Nanobody edits at a helical face of ClpS

The starting design is a 112-residue nanobody modelled on a largely helical face of ClpS, the cyanobacterial ATP-dependent Clp protease adapter protein. All structures and binding effects described here come from computation, and none was measured.

Target sequence: MSTQVINKPDTKSNTKRRHDPGYKVLLHNDSYNTMEYVVQVLMETVSLSEPQAVSVMMETHQTGVGLVTTCALEHAEFYCESLKSRGLTSTIEPAE

Starting nanobody: EVQLVESGGGLVQAGGSLRLSCVASGILDSNHPLAWYRQPPGNERDWVATITVEGTFYADSVKGRFTVSRDNAKNTLYLQMNSLEPEDTATYYCWDFSRKIWGQGTLVTVSS

Modelled complex:
Amino acid sequence: MSTQVINKPDTKSNTKRRHDPGYKVLLHNDSYNTMEYVVQVLMETVSLSEPQAVSVMMETHQTGVGLVTTCALEHAEFYCESLKSRGLTSTIEPAE
Amino acid sequence: EVQLVESGGGLVQAGGSLRLSCVASGILDSNHPLAWYRQPPGNERDWVATITVEGTFYADSVKGRFTVSRDNAKNTLYLQMNSLEPEDTATYYCWDFSRKIWGQGTLVTVSS
Repeated sequence: MSTQVINKPDTKSNTKRRHDPGYKVLLHNDSYNTMEYVVQVLMETVSLSEPQAVSVMMETHQTGVGLVTTCALEHAEFYCESLKSRGLTSTIEPAE
Repeated sequence: EVQLVESGGGLVQAGGSLRLSCVASGILDSNHPLAWYRQPPGNERDWVATITVEGTFYADSVKGRFTVSRDNAKNTLYLQMNSLEPEDTATYYCWDFSRKIWGQGTLVTVSS
């Protein structure tokens, strides 16, 4: 089997929605949090690698908004709430 | 253990140029984000520039005048500073995001 998987290999709730581009998780600039803290939180809560986290933090700082990741709605909502719980400003929006 | 050593600071006239170096004693790889910060006399340490695998980023006050670069074969981070102004006077530090370490700093003094 590769295994695979359990008995939900192609959950239909999502069959046509598999063409769905997902949701962007956005980070917004603030003047309160240090660059180092933002990097730490991104790595801990969204599991970004350090280079990814630094790049997101830098984009956010330079442009006002950075793209953290794009994922399914439920994960995007979870990441957004986790970032907010750590004191960052985050929103989600449809990828298209 | 990695150590960072900055060099290249000194006294320079306004409008001049200076290149700073930061040599790491350990191995750096290409996805190792590094930054320059500076601390003006009597002030807090301010971010200057960052280099990542995805690109380079600059504080507004130095954009267009400073260029950050790296030579991974030499484990060295550079800061090319052009069109220097007295407000650029500071001790310049390199920062390693991965290891969370600072160098000891190199003093840049820009006189009018």

Numbering runs sequentially along each chain, without an antibody scheme. The nanobody's Pro33 in CDR1, Thr52 in CDR2 and Phe97 in CDR3 gather around the target's Val54, while its Trp47, Thr50 and Phe57 cover the target's Met58. Hydrogen bonds link the binder's Tyr37 to the target's Glu36, Thr52 to Ser55, Ser98 to Glu50, and both Lys63 and the Tyr58 backbone to Gln62. Each trial is compared with the parent sequence, meaning the best design so far.

Trial 1 makes F57L in CDR2, and computed binding goes down. The parent's Phe57 lies against the target's Met58 and Gln62, whereas the leucine variant cannot be placed reliably. A flat ring may cover these long side chains better than a smaller, branched group does.

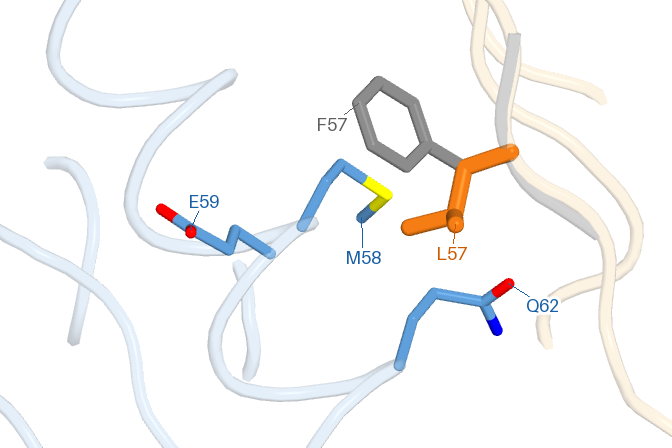
F57L laid onto the parent's pose near the target's Met58, Glu59 and Gln62, with the old side chain gray, the new one orange and target residues blue. Throughout, dashed lines are the polar contacts of just the one model drawn; the text counts only contacts that most of the models share.

Trial 2 tries P33V in CDR1 and leaves predicted binding about level. Valine keeps proline's contacts with the target's Glu50 and Val54 and adds Pro51. Elsewhere, the binder's Thr52 loses its hydrogen bond to the target's Ser55, Trp47 leaves His61, and Phe57 leaves Gln62, so gains and losses may cancel.

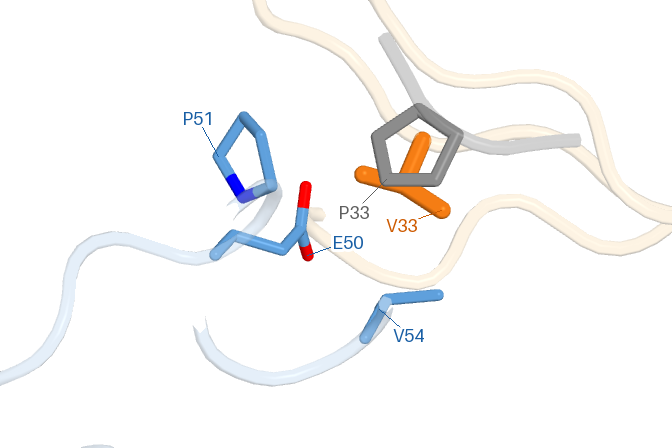
P33V beside the target's Glu50, Pro51 and Val54.

With N31E in trial 3, the prediction is essentially unchanged. Asparagine and glutamate alike only graze the target's Pro51, so the added length and charge find no evident partner at this edge of CDR1.

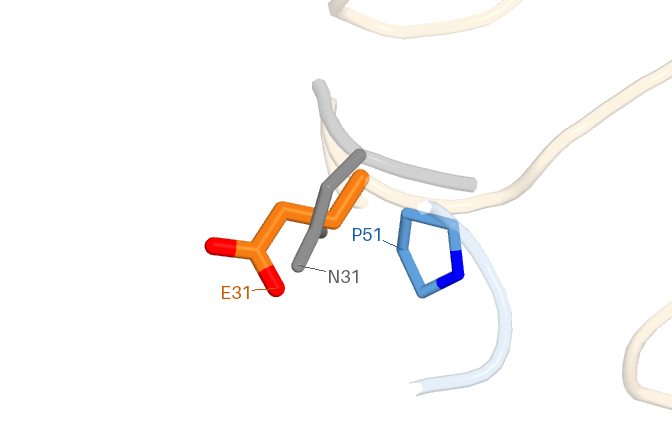
N31E near the target's Pro51.

Trial 4 combines N31A and E54H, giving a poorer predicted binder. In the parent, Asn31 skims the target's Pro51 and Glu54, in CDR2, rests against its Ser55. The variant's placement is uncertain, so contacts cannot show whether the shorter side chain or the new ring is responsible.

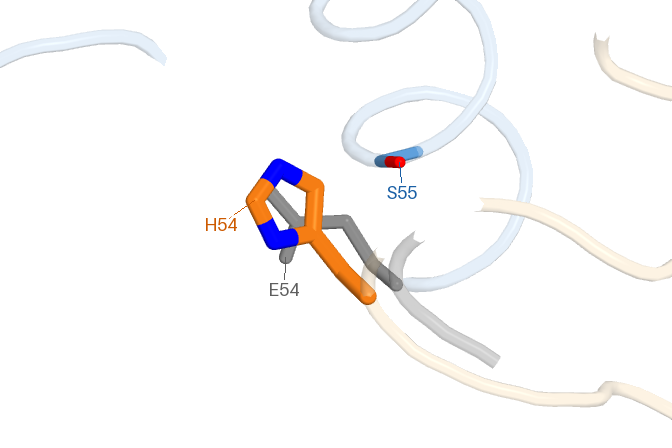
E54H next to the target's Ser55.

The CDR2 edits T50R and Y58S come out behind in the prediction in trial 5. The binder's small Thr50 sits against the target's Met58, where a long, charged arginine would plausibly be hard to fit. The binder's Tyr58 bonds to the target's Gln62 through its backbone, which serine could also do. Suspicion therefore falls on arginine, although the edits are not separated and the pose is unreliable.

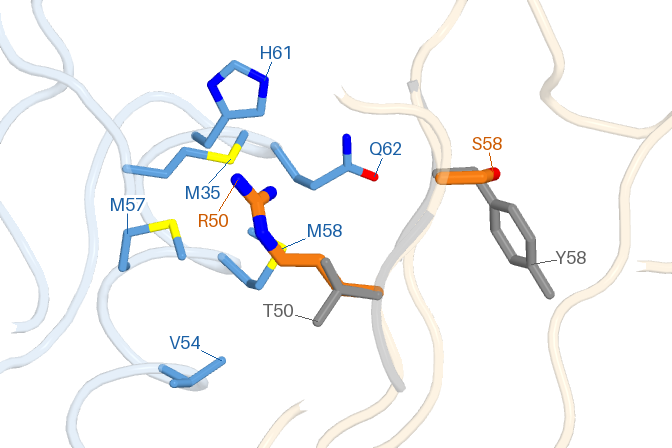
T50R and Y58S laid onto the parent's pose, with the target's Met35, Val54, Met57, Met58, His61 and Gln62.

In trial 6, E54P and Y58G together make little difference to computed binding. They replace the side chain resting on the target's Ser55 and remove the ring from the residue whose backbone meets its Gln62. Neither original side chain seems essential, though the model leaves the new contacts unresolved.

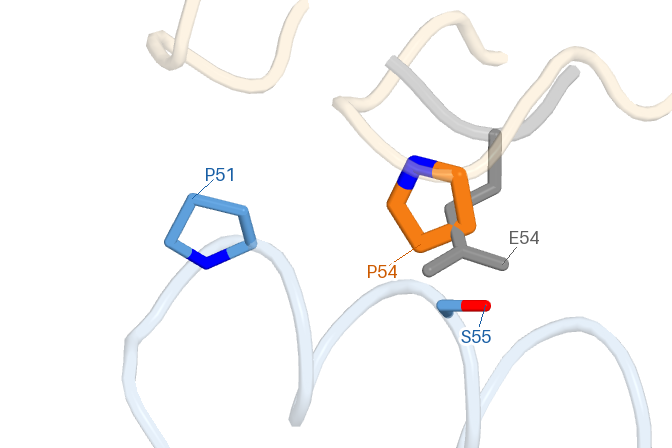
E54P near the target's Pro51 and Ser55.

Trial 7 makes Y58F alone, and the prediction again holds steady. Only a hydroxyl is removed, and the parent's bond to the target's Gln62 uses the backbone. That fits the outcome, but the variant's pose is too uncertain to confirm that the bond survives.

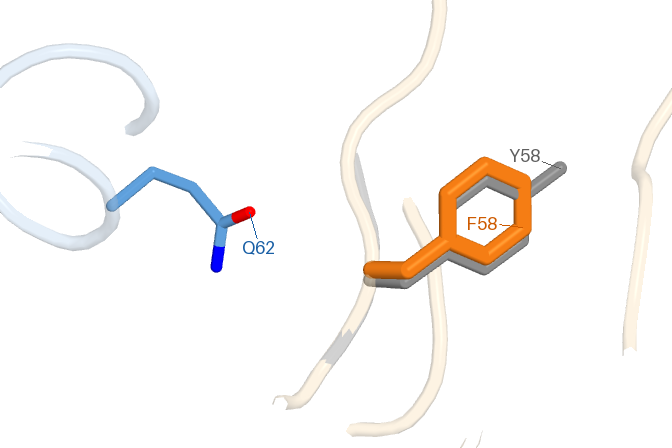
Y58F beside the target's Gln62.

Trial 8 pairs T50W with F57V and is predicted to impair binding. Both original residues touch the target's Met58. Tryptophan may crowd it from one side while valine uncovers it on the other, but no dependable pose emerges and either edit could account for the loss.

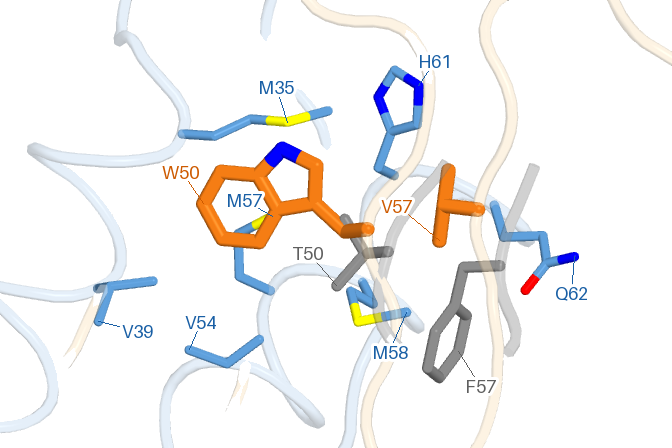
T50W and F57V with the target's Met58 and surrounding residues, including Met35, His61 and Gln62.

Computed binding goes down in trial 9, with P33H and T52I. The parent's Pro33 and Thr52 both meet the target's Val54, and the threonine also bonds to its Ser55. Both replacements are larger and could crowd this shared spot, though the variant yields no trustworthy contacts to check.

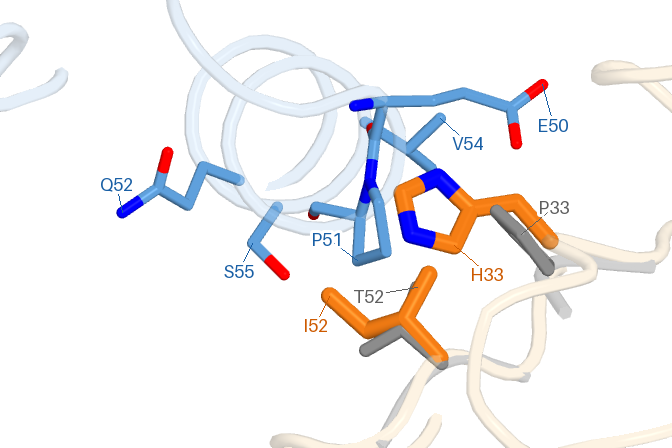
P33H and T52I laid onto the parent's pose near the target's Glu50, Pro51, Val54 and Ser55.

P33W, in trial 10, is a poorer predicted binder than the parent sequence. Proline fits compactly against the target's Glu50 and Val54, and the much larger indole may hold CDR1 away from them. The model does not settle on a position for this variant.

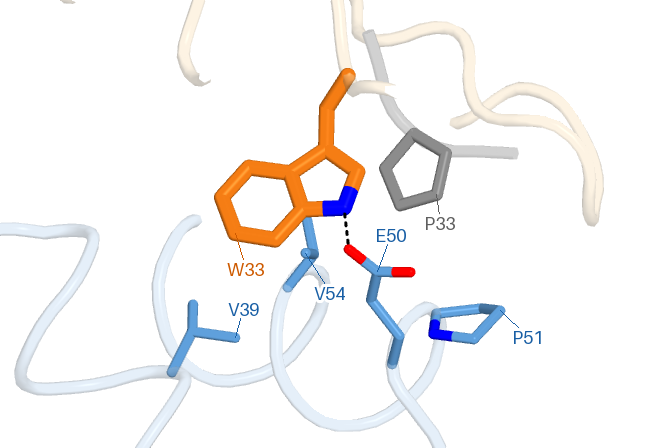
P33W among the target's Val39, Glu50, Pro51 and Val54.

Trial 11 tests P33I, which also comes out behind in the prediction, with an uncertain pose. Isoleucine is only one carbon larger than the tolerated valine. Taken together, the variants suggest that space beside the target's Glu50 and Val54 is tight, even for a hydrophobic side chain.

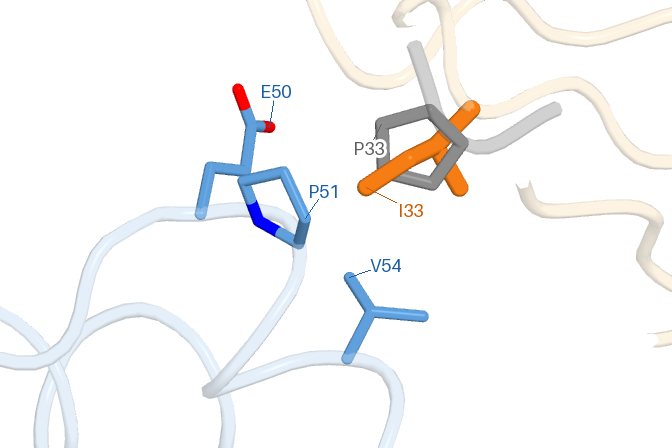
P33I against the target's Glu50, Pro51 and Val54.

Trial 12 introduces V53Y in CDR2 and F97W in CDR3, and computed binding goes up by a large margin. The binder's Val53 has no consistent contact, whereas tyrosine reaches the target's Pro51 and Gln52. Phe97 touches the target's Val54 and Met57; tryptophan keeps these and extends to Met35, Glu36 and Val39, bridging the two helical stretches. The binder's Lys100 also gains a salt bridge to the target's Glu50, while its Trp95 loses contact with Glu36. Both larger rings appear to cover surface that was underused, so neither can take sole credit. Both are carried forward in the new parent sequence.

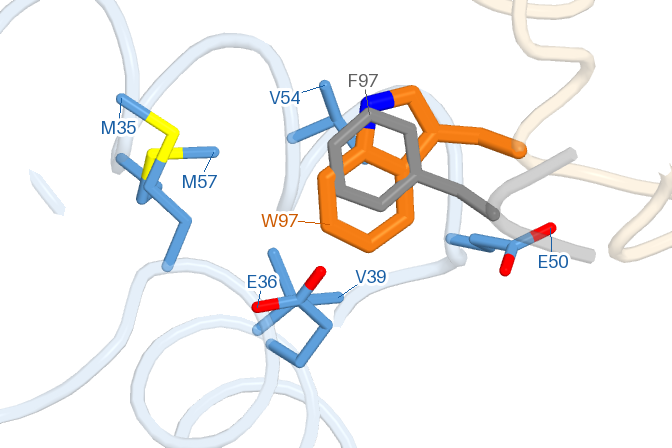
F97W with the target's Met35, Glu36, Val39, Glu50, Val54 and Met57.

N31E and F57Y, combined in trial 13, are predicted to improve binding. The binder's Glu31 now rests on the target's Pro51, which asparagine only brushes. Tyr57 keeps the ring against the target's Met58 and Gln62 and adds a hydroxyl that may suit these partly polar surroundings, though no new hydrogen bond appears. N31E alone was neutral on the earlier parent, which hints at the tyrosine without isolating it. Both edits join the parent sequence.

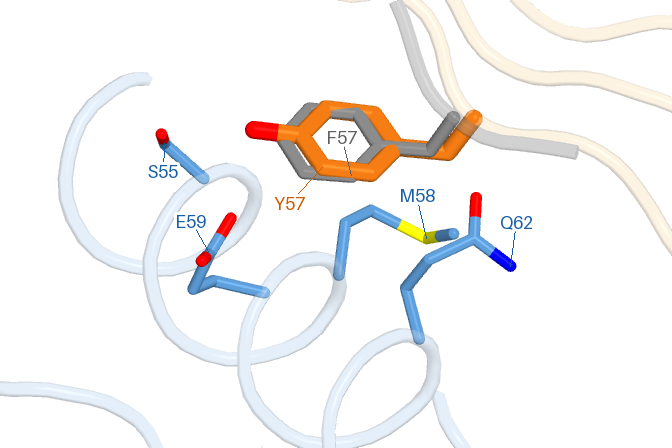
F57Y near the target's Ser55, Met58, Glu59 and Gln62.

Trial 14 makes Y57H and W97D and comes out far behind in the prediction, with no reliable pose. Aspartate replaces the indole that spans the target's Met35, Val39, Val54 and Met57, putting a negative charge on a hydrophobic patch close to its Glu36. That is a plausible cause, but histidine's smaller, more polar ring may also cover the target's Met58 less well.

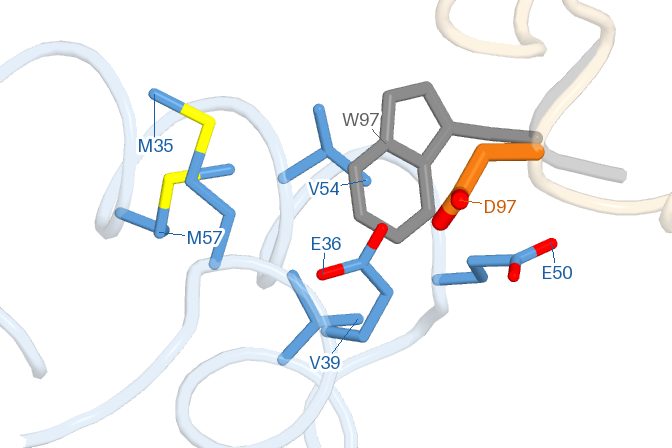
W97D laid onto the parent's pose among the target's Met35, Glu36, Val39, Glu50, Val54 and Met57.

In trial 15, E31D and W97F give a poorer predicted binder. The binder's Asp31 still touches the target's Pro51. Phenylalanine holds on to the target's Val54 and Met57 but gives up Met35, Glu36 and Val39. This retreat supports a role for the larger indole, although the shorter acidic side chain could contribute too.

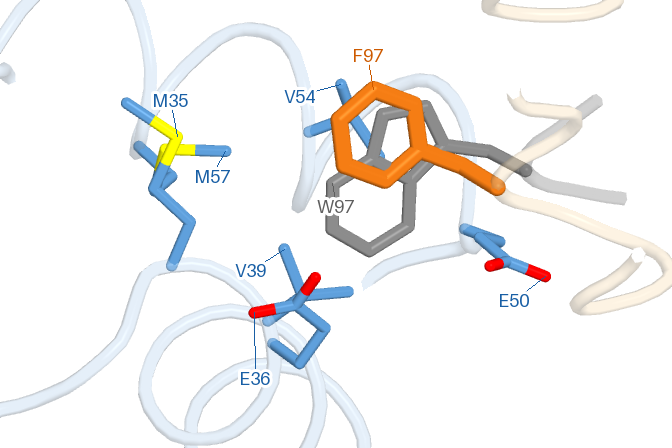
W97F with the target's Met35, Glu36, Val39, Glu50, Val54 and Met57.

Trial 16 makes T52V in CDR2 and comes out ahead in the prediction. In this parent, Thr52 simply lies against the target's Ser55, without its original hydrogen bond. Valine swaps the hydroxyl for a methyl and touches the target's Pro51 and Val54 as well. The binder's Tyr53 gains a hydrogen bond to the backbone of the target's Gln52, while its Glu54 loses both its hydrogen bond and its contact with Ser55. A nonpolar group of threonine's size seems to suit this spot, and the edit is kept.

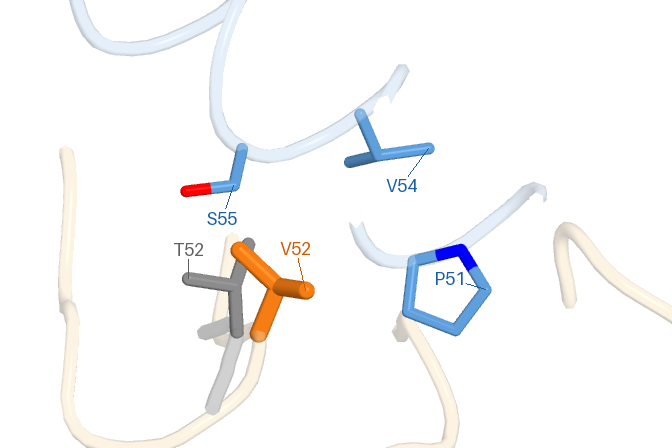
T52V against the target's Pro51, Val54 and Ser55.

The best design overall carries N31E, T52V, V53Y, F57Y and F97W. It is a far better predicted binder than the start, and its interface is modelled with confidence.

Final nanobody: EVQLVESGGGLVQAGGSLRLSCVASGILDSEHPLAWYRQPPGNERDWVATIVYEGTYYADSVKGRFTVSRDNAKNTLYLQMNSLEPEDTATYYCWDWSRKIWGQGTLVTVSS

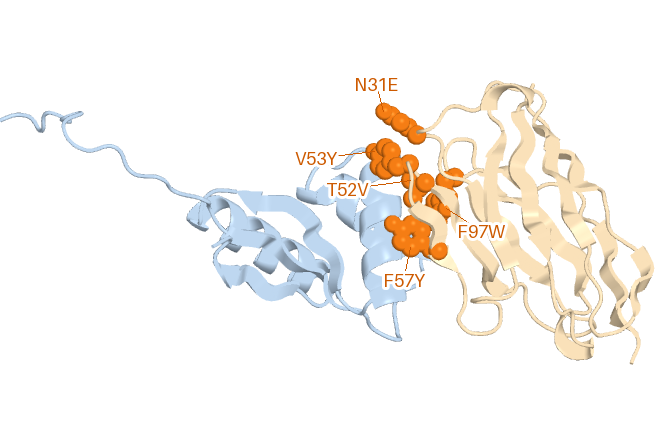
The final complex, with the target pale blue, the binder pale orange and the side chains that differ from the start as orange spheres.

The predictions favor a binder that covers this target's hydrophobic surface with carefully sized side chains. They favor tryptophan at binder position 97, spanning the target's Met35, Val39, Val54 and Met57, and tyrosine at 53, lying on its Pro51 and bonding to the Gln52 backbone. Around the target's Pro51 and Val54, they favor compact nonpolar residues: proline or valine at 33 and valine at 52. The target's Met58 is best covered by the binder's Trp47, a small Thr50 and a six-membered aromatic ring at 57, tyrosine in the best design. At the edges, the binder's Ser98 and Lys100 pair with the target's Glu50, and the backbone at 58 bonds to its Gln62. Side chains at binder positions 31, 54 and 58 appear less constrained.

The predictions argue against anything larger than valine at binder position 33 and against losing the ring at 57. With less certainty, because those edits came in pairs, they also disfavor bulky residues at 50 and a smaller or acidic residue at 97.